# Editing a minibinder against a bacterial winged helix-turn-helix regulator

The target is a winged helix-turn-helix transcriptional regulator from Bacteria, and the binder is a 90-residue minibinder.

Target sequence: MRTEEVFKALADPNRRKILKLLKQGSLAAGEIAKAFPITKGSLSHHFNVLKAADLIRPERRGQSIVYSLNTTVFEDVAALFMDLFQAEEKKGGINEAPQEEPARDSADGRRVRRRGGDGP

Starting binder sequence: QQSRAAELLRLFTRFFRRLPRKYQEVRERGGRLSVSALIDFIDAAANVLERFIAAMQSGEGESPERLEEELAEYNDEAFERLLEEAEREQ

Computed backbone of the complex, before any changes:
């Protein structure tokens, strides 16, 4: 479920740049805005998408909003990729079902073709 | 439901199969992937995948076969950097 929200949030280069700016620590929204030649409305939308994916956290500091990375979520993202890739690897034999090689159609080179081979 | 995001996930899984192994290796050594390195990896991977999708959609730009080679080479370099940073944090 959260997989699509995370990938949606990470699919935009502006949002990835926001995350890269926050690598060095928290930044006020106005500080982040200095790095972008886009409207305040567009930037606010990016913050909202990143917050919805739980990748950043807002904190009110006086009259400013300060954003920081949600480091716990990034560990969950790494674990999600581990689970996803391991599931694919465990199904490797079944996952190999896409047989683009038979397009050559030289039936004798493959044991998986039973055309005259008796070698299982 | 078969959204652009689901397609990106499949392509990402196909091309970054080594990430779980590298992550396990770091964890077995008592390390953690740094959030900084993970962000850089995700950004680089997303840029290559976006180029791959654009090439598949338009036929303009780089060939899909060349992009697959670039992605594989980039993936190896990115993993080495992730491992180096994890070792430094130990």
């Amino acid at each position: 479920m959260r997989t699509e929200e995370v990938f949606k949030a990470l699919a935009d280069p502006n949002r990835r740049k926001i995350l890269k700016l926050l690598k060095q620590g928290s930044l006020a929204a106005g500080e982040i805005a200095k790095a972008f030649p886009i409207t305040k409305g567009s930037l606010s939308h990016h913050f909202n998408v990143l917050k919805a994916a739980d990748l950043i956290r807002p904190e009110r500091r006086g009259q400013s909003i300060v954003y920081s990375l949600n480091t716990t979520v990034f560990e969950d993202v790494a674990a999600l990729f581990m689970d996803l890739f391991q599931a694919e690897e465990k199904k490797g034999g079944i996952n190999e079902a896409p047989q683009e090689e038979p397009a050559r159609d030289s039936a004798d080179g493959r044991r998986v073709r039973r055309r005259g081979g008796d070698g299982p | 439901q078969q959204s652009r995001a689901a397609e990106l996930l499949r392509l990402f899984t196909r091309f970054f199969r080594r990430l779980p192994r590298k992550y396990q290796e770091v964890r077995e050594r008592g390390g953690r992937l740094s959030v900084s390195a993970l962000i850089d990896f995700i950004d680089a991977a997303a840029n290559v995948l976006e180029r791959f999708i654009a090439a598949m959609q338009s036929g303009e730009g780089e060939s899909p076969e060349r992009l697959e080679e670039e992605l594989a080479e980039y993936n190896d370099e990115a993993f080495e950097r992730l491992l180096e940073e994890a070792e430094r944090e130990q």

The structures are computed models, and every judgement of binding is likewise computed from a predicted interface; nothing here was measured.

Step 1. According to the prediction, the P20W/A46E variant binds the target worse than the parent, which here is the starting design. P20, on the binder's helix 1, had rested against M82 and F85 of the target, while A46, on helix 2, had sat against the target's R16. The model gave no reliable placement for either new side chain. Tryptophan is far bulkier than proline and glutamate brings a charge, so either could have disturbed its surroundings, and this pair cannot say which did. The parent stayed as it was.

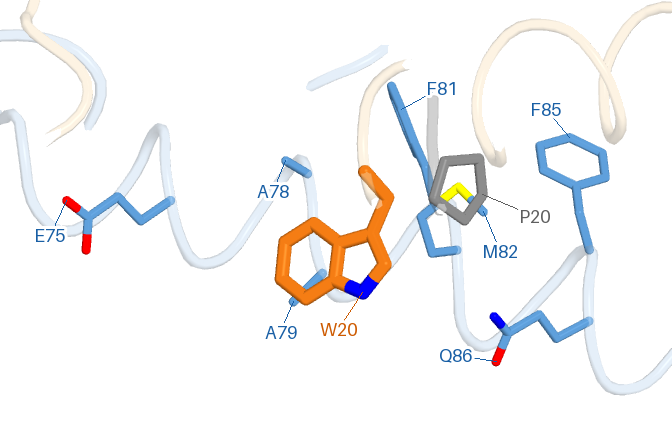
Close-up of P20W, with the old side chain in gray, the new one in orange and target residues including M82, F85 and Q86 in blue. Here and below, any dashes link polar atoms that lie close in one sampled model; some don't hold up in repeat predictions, and the text doesn't count them.

Step 2. A46E, tried alone, appears detrimental to binding in the prediction. The parent's small alanine touched the target's R16, and a glutamate there might have been expected to pair with that arginine. The model did not settle on a dependable position for it, so no such pairing can be claimed. A likely reason for the loss is that the target's L10 and A11 are also close by, and a charged side chain gains nothing from nonpolar neighbors. A46 was kept. The result also shows that this edit is unfavorable without P20W, though it leaves the tryptophan's own effect unknown.

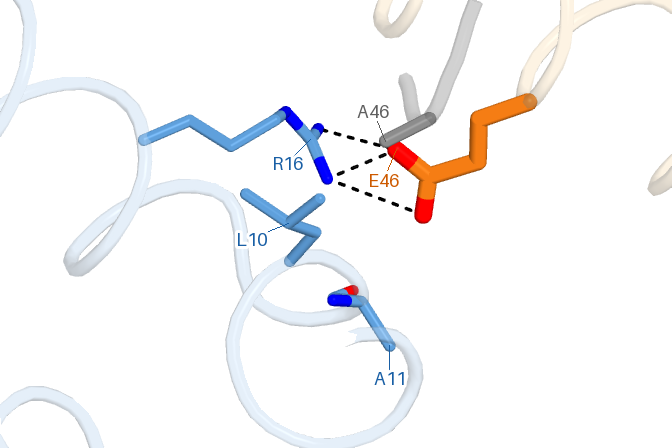
Close-up of A46E on the binder, with target residues L10, A11 and R16.

Step 3. The predicted outcome of F12R/S36W for engagement of the target was no change. F12, on helix 1, had packed against the target's F85; R12 formed a salt bridge with the target's E88 instead. On helix 2, S36 had touched the target's K23. W36 kept that contact and added a hydrogen bond from its side chain to the backbone of K23. The binder also shifted, bringing its F16 against E88, L38 against E75 and F41 against A78 of the target. Perhaps the new polar contacts only made up for the aromatic one given up at position 12. With no gain, the parent was retained.

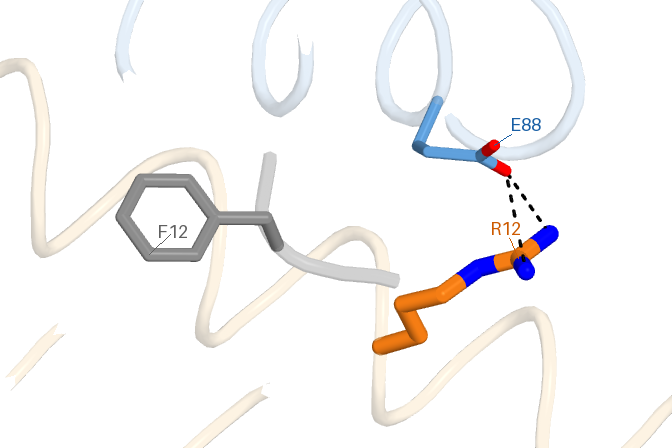
Close-up of F12R, with the old binder laid onto the new pose and target residue E88 shown.

Step 4. With P20M/I39F/D40K introduced, the predicted affinity of the binder for the target fell. P20 had its contacts with M82 and F85. I39, on helix 2, lay among the target's L19, K20, K23, L69 and F74, and its neighbor D40 made a salt bridge with K23. None of the three replacements was placed with confidence. The plainest suspect is D40K, since it puts a positive charge where a negative one had faced a lysine, but the three edits were never separated. All were dropped.

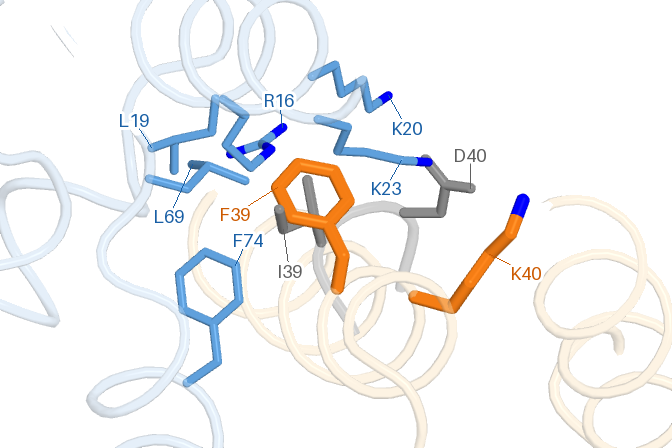
Close-up of I39F and D40K on the binder, with target residues R16, L19, K20, K23, L69 and F74.

Step 5. According to the prediction, the L9Q/L19F variant binds the target no differently from the parent. L9, on helix 1, had only a marginal contact with the target's L84, and Q9 had no lasting one. L19 had packed on F85; F19 turned to A78 and F81 instead. Elsewhere, the binder's R32 gained a salt bridge with the target's E75. One nonpolar side chain replaced another at position 19, which may be why the exchange came out even. The parent went forward unedited.

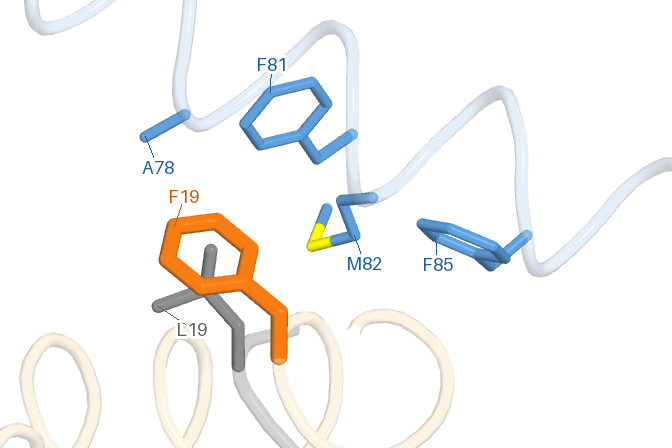
Close-up of L19F on the binder, with target residues A78, F81, M82 and F85.

Step 6. L38Q/A45M appears beneficial to binding in the prediction, and this variant became the parent. L38, on helix 2, had packed on the target's F74. Q38 kept that contact, reached E75 as well, and made a hydrogen bond from its side chain to E75's backbone. A45 had no steady contact with the target, whereas M45 packed on F81 and F85. The pose shifted too: the binder's R32 formed a salt bridge with E75, and its F41 packed on A78 and F81. A fair inference is that more polar and nonpolar contact was gained together, but the two edits cannot be credited separately.

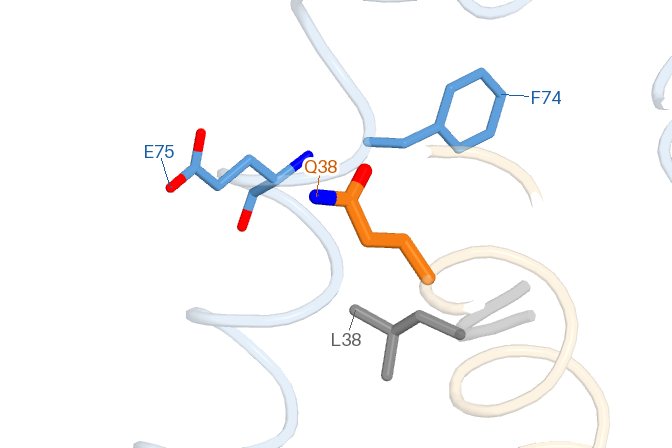
Close-up of L38Q, with the old binder laid onto the new pose and target residues F74 and E75 shown.

Step 7. The predicted outcome of Q2K/Y23R for engagement of the target was a large loss. Q2, near the start of helix 1, had no steady contact with the target. Y23, farther along that helix, packed on the target's A78 and M82. Neither new side chain was placed reliably. Arginine is charged and lacks tyrosine's aromatic ring, so it is probably a poor substitute beside an alanine and a methionine, although Q2K was changed at the same time. Both edits were discarded.

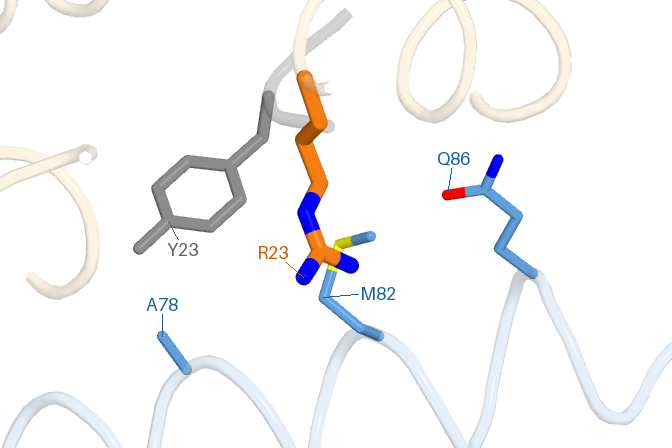
Close-up of Y23R, with the variant laid onto the earlier design's pose and target residues A78, M82 and Q86 shown.

Step 8. With Q38M introduced, the predicted affinity of the binder for the target fell. This single edit tested the glutamine now in the parent. M38 still packed on F74 and E75 of the target, but the hydrogen bond to E75's backbone was gone. The pose shifted, with the binder's F12 gaining F81, P20 gaining F85 and I42 gaining F74, while F41 lost A78 and M82 and I42 lost A78. Since methionine held the packing at position 38, the missing hydrogen bond is a reasonable explanation. Q38 stayed.

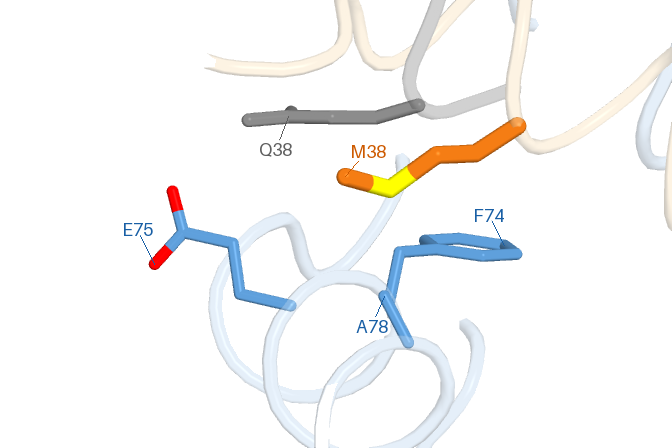
Close-up of Q38M, with the old binder laid onto the new pose and target residues F74, E75 and A78 shown.

Step 9. According to the prediction, the V35D/M45W variant binds the target far worse than the parent. V35, on helix 2, packed on the target's T71 and F74, and M45 packed on F81 and F85. The model was not sure where either replacement would sit. Aspartate puts a charge where a nonpolar side chain had met F74, which may have been costly, but the bulky tryptophan could also have contributed. The parent kept V35 and M45.

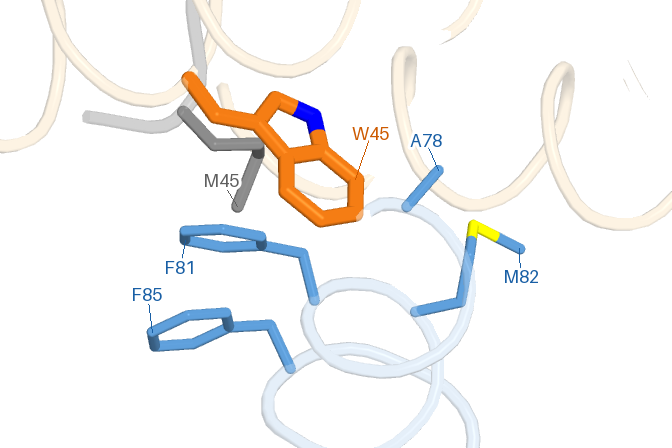
Close-up of M45W, with the variant laid onto the earlier design's pose and target residues A78, F81, M82 and F85 shown.

Step 10. F16R appears inconsequential for binding in the prediction. F16, on helix 1, packed on the target's F85. R16 of the binder still did so, and its side chain also made a hydrogen bond to F85's backbone. With a shift in pose, the binder's L49 gained contact with F85 while F41 lost F81. Arginine's long side chain can both pack and hydrogen-bond, which perhaps offset the loss of the aromatic ring. The edit was not carried forward.

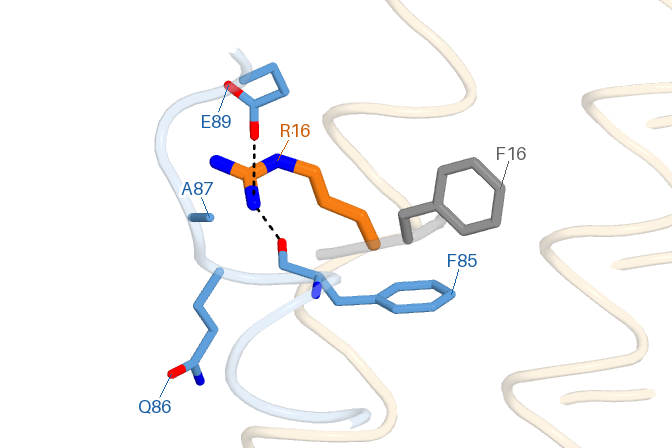
Close-up of F16R on the binder, with target residues F85, Q86, A87 and E89.

Step 11. The predicted outcome of F16L/I39E for engagement of the target was a loss. L16 still packed on the target's F85. At position 39, glutamate gained a salt bridge with K23 and kept contact with L19, K23 and F74, but gave up isoleucine's contacts with K20 and L69. The pose shifted: the binder's I42 gained F74 and N47 a hydrogen bond to R16, while S36 lost its packing on K23 and D43 its packing on R16 and K20. One salt bridge probably did not repay the nonpolar contact lost, though F16L may have played a part. The parent was unchanged.

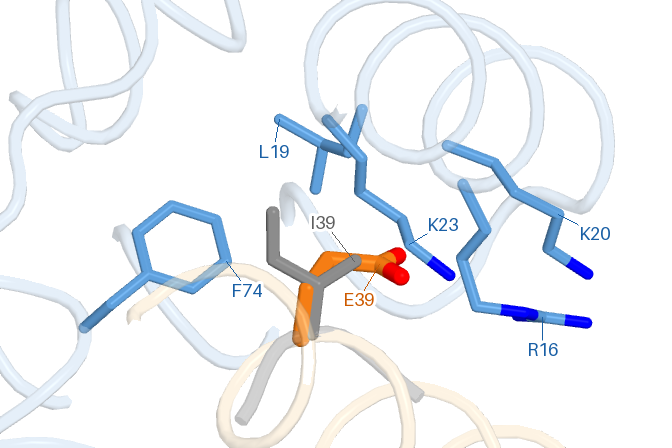
Close-up of I39E, with the old binder laid onto the new pose and target residues R16, L19, K20, K23 and F74 shown.

Step 12. With F16A/P20A/I39V introduced, the predicted affinity of the binder for the target rose, and the variant became the parent. All three side chains are smaller than or similar in size to those they replaced. A16 still packed on the target's F85, and A20 met F85 where P20 had met Q86. V39 kept L19, K20, K23 and F74, losing only L69, which the binder's V35 picked up. F12 also packed on F85, and I42 on F74. Smaller side chains may have allowed a closer fit, but the gain belongs to the trio and not to any one edit.

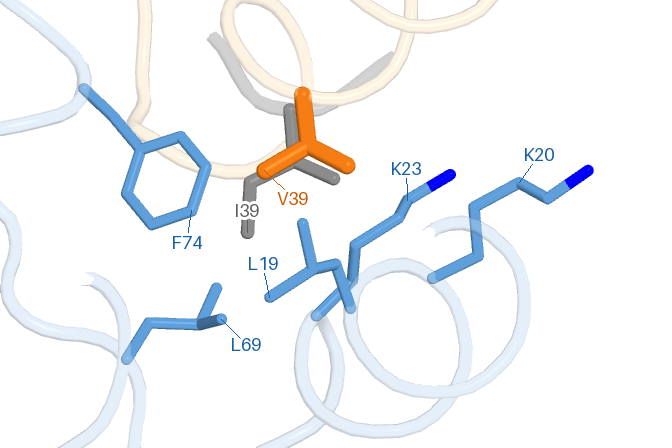
Close-up of I39V on the binder, with target residues L19, K20, K23, L69 and F74.

Step 13. According to the prediction, the A16G/F52T variant binds the target worse than the parent. A16 had packed on the target's F85, and G16 made only a slight contact there. F52, on helix 2, had no steady contact with the target, nor did T52. The binder's V35 lost F74, and its N47 lost the hydrogen bond to R16. Glycine has no side chain to offer F85, which may account for part of the loss, with F52T's share unknown. A16 and F52 were kept.

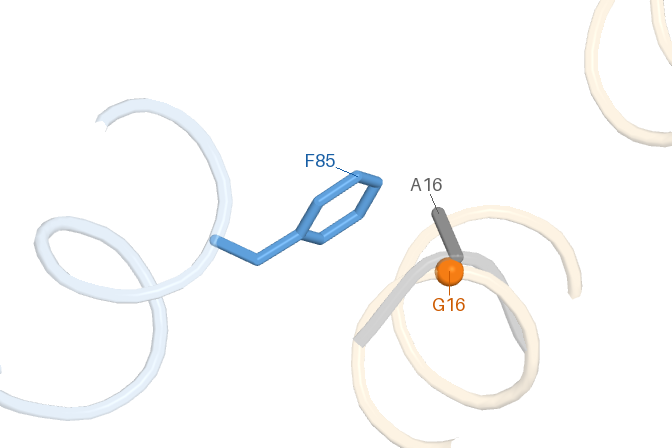
Close-up of A16G, with the old binder laid onto the new pose and target residue F85 shown.

Step 14. D40E/A46M appears strongly beneficial to binding in the prediction, and it became the parent. D40 had a salt bridge with the target's K23; E40 reached both K20 and K23 and packed on K23 too. A46 had touched only R16, whereas M46 packed on F7, L10, A11 and R16. The pose shifted, leaving the binder's own R81, on helix 3, near K20, a pairing of like charges. Methionine's nonpolar side chain suits the neighbors that glutamate did not in step 2, but the size of this gain cannot be divided between the two edits.

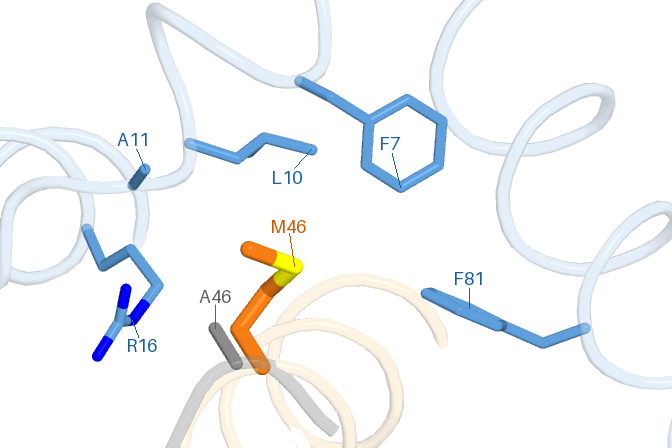
Close-up of A46M on the binder, with target residues F7, L10, A11, R16 and F81.

Step 15. The predicted outcome of A37I for engagement of the target was an improvement, and the edit was carried into the parent. Position 37 is on helix 2, but neither the alanine nor the isoleucine had a steady contact with the target. The contacts therefore do not explain the gain. An effect within the binder itself is possible, but nothing here demonstrates it.

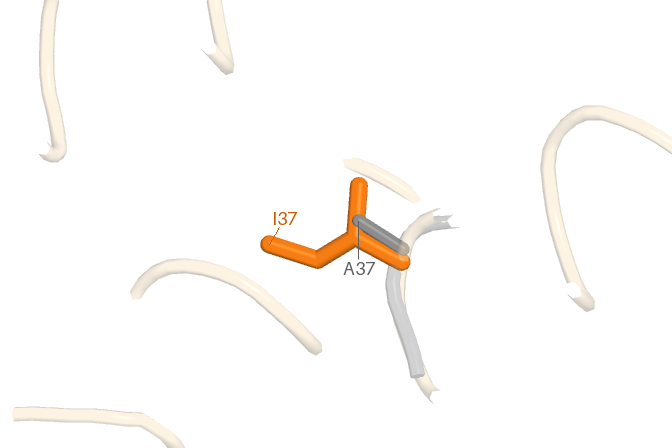
Close-up of A37I, with the old binder laid onto the new pose and no target residue close enough to be drawn.

Step 16. With L49A/A78I/R81E introduced, the predicted affinity of the binder for the target fell. The binder's L49 and A78 had no steady contact with the target, and neither did their replacements. R81E removed the like-charge pairing with the target's K20, but E81 formed no lasting contact of its own. The pose shifted, and the binder's S36 lost its side-chain hydrogen bond to K23's backbone. That loss may have mattered, though the contacts do not settle which edit was responsible. The parent was left alone.

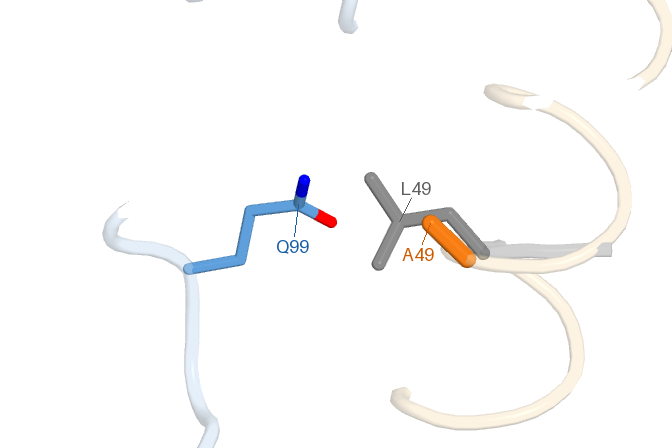
Close-up of L49A, with the old binder laid onto the new pose and target residue Q99 shown.

The best design overall was therefore the one from step 15, predicted to bind far better than the starting design. It carries F16A, P20A, A37I, L38Q, I39V, D40E, A45M and A46M.

Final binder sequence: QQSRAAELLRLFTRFARRLARKYQEVRERGGRLSVSIQVEFIDAMMNVLERFIAAMQSGEGESPERLEEELAEYNDEAFERLLEEAEREQ

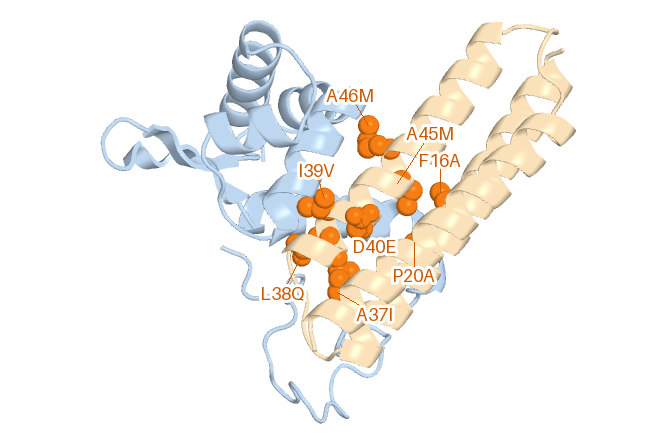
The whole final complex, with the target in pale blue, the binder in pale orange, and the side chains that differ from the start as orange spheres.

What this target wants, as far as the predictions go, is a binder helix that is nonpolar in some places and acidic in others. Helix 2 carries most of the interface. Position 46 favors methionine against F7, L10 and A11 of the target, and disfavors glutamate. Positions 40 and 43 call for acids facing K20 and K23, and R16 and K20, respectively; E50 also pairs with R16. Glutamate at 40 came with a large gain, shared with A46M, while lysine there was part of a losing trio. Position 39 suits a branched nonpolar side chain such as valine or isoleucine, and position 35 probably does too. At 38, glutamine is favored over methionine, seemingly for its hydrogen bond to E75's backbone. Methionine at 45 adds contact with F81 and F85, whereas tryptophan appeared only in a heavily losing pair.

Helix 1 covers the target's A78, M82 and F85. Tyrosine at 23 looks worth keeping, and alanine serves at 16 and 20, although position 16 took arginine without a predicted cost. The things to avoid are charges set against nonpolar patches, positive charges facing the target's lysines, and large side chains added without evidence that they fit. Isoleucine at 37 is also favored, for reasons the contacts do not reveal.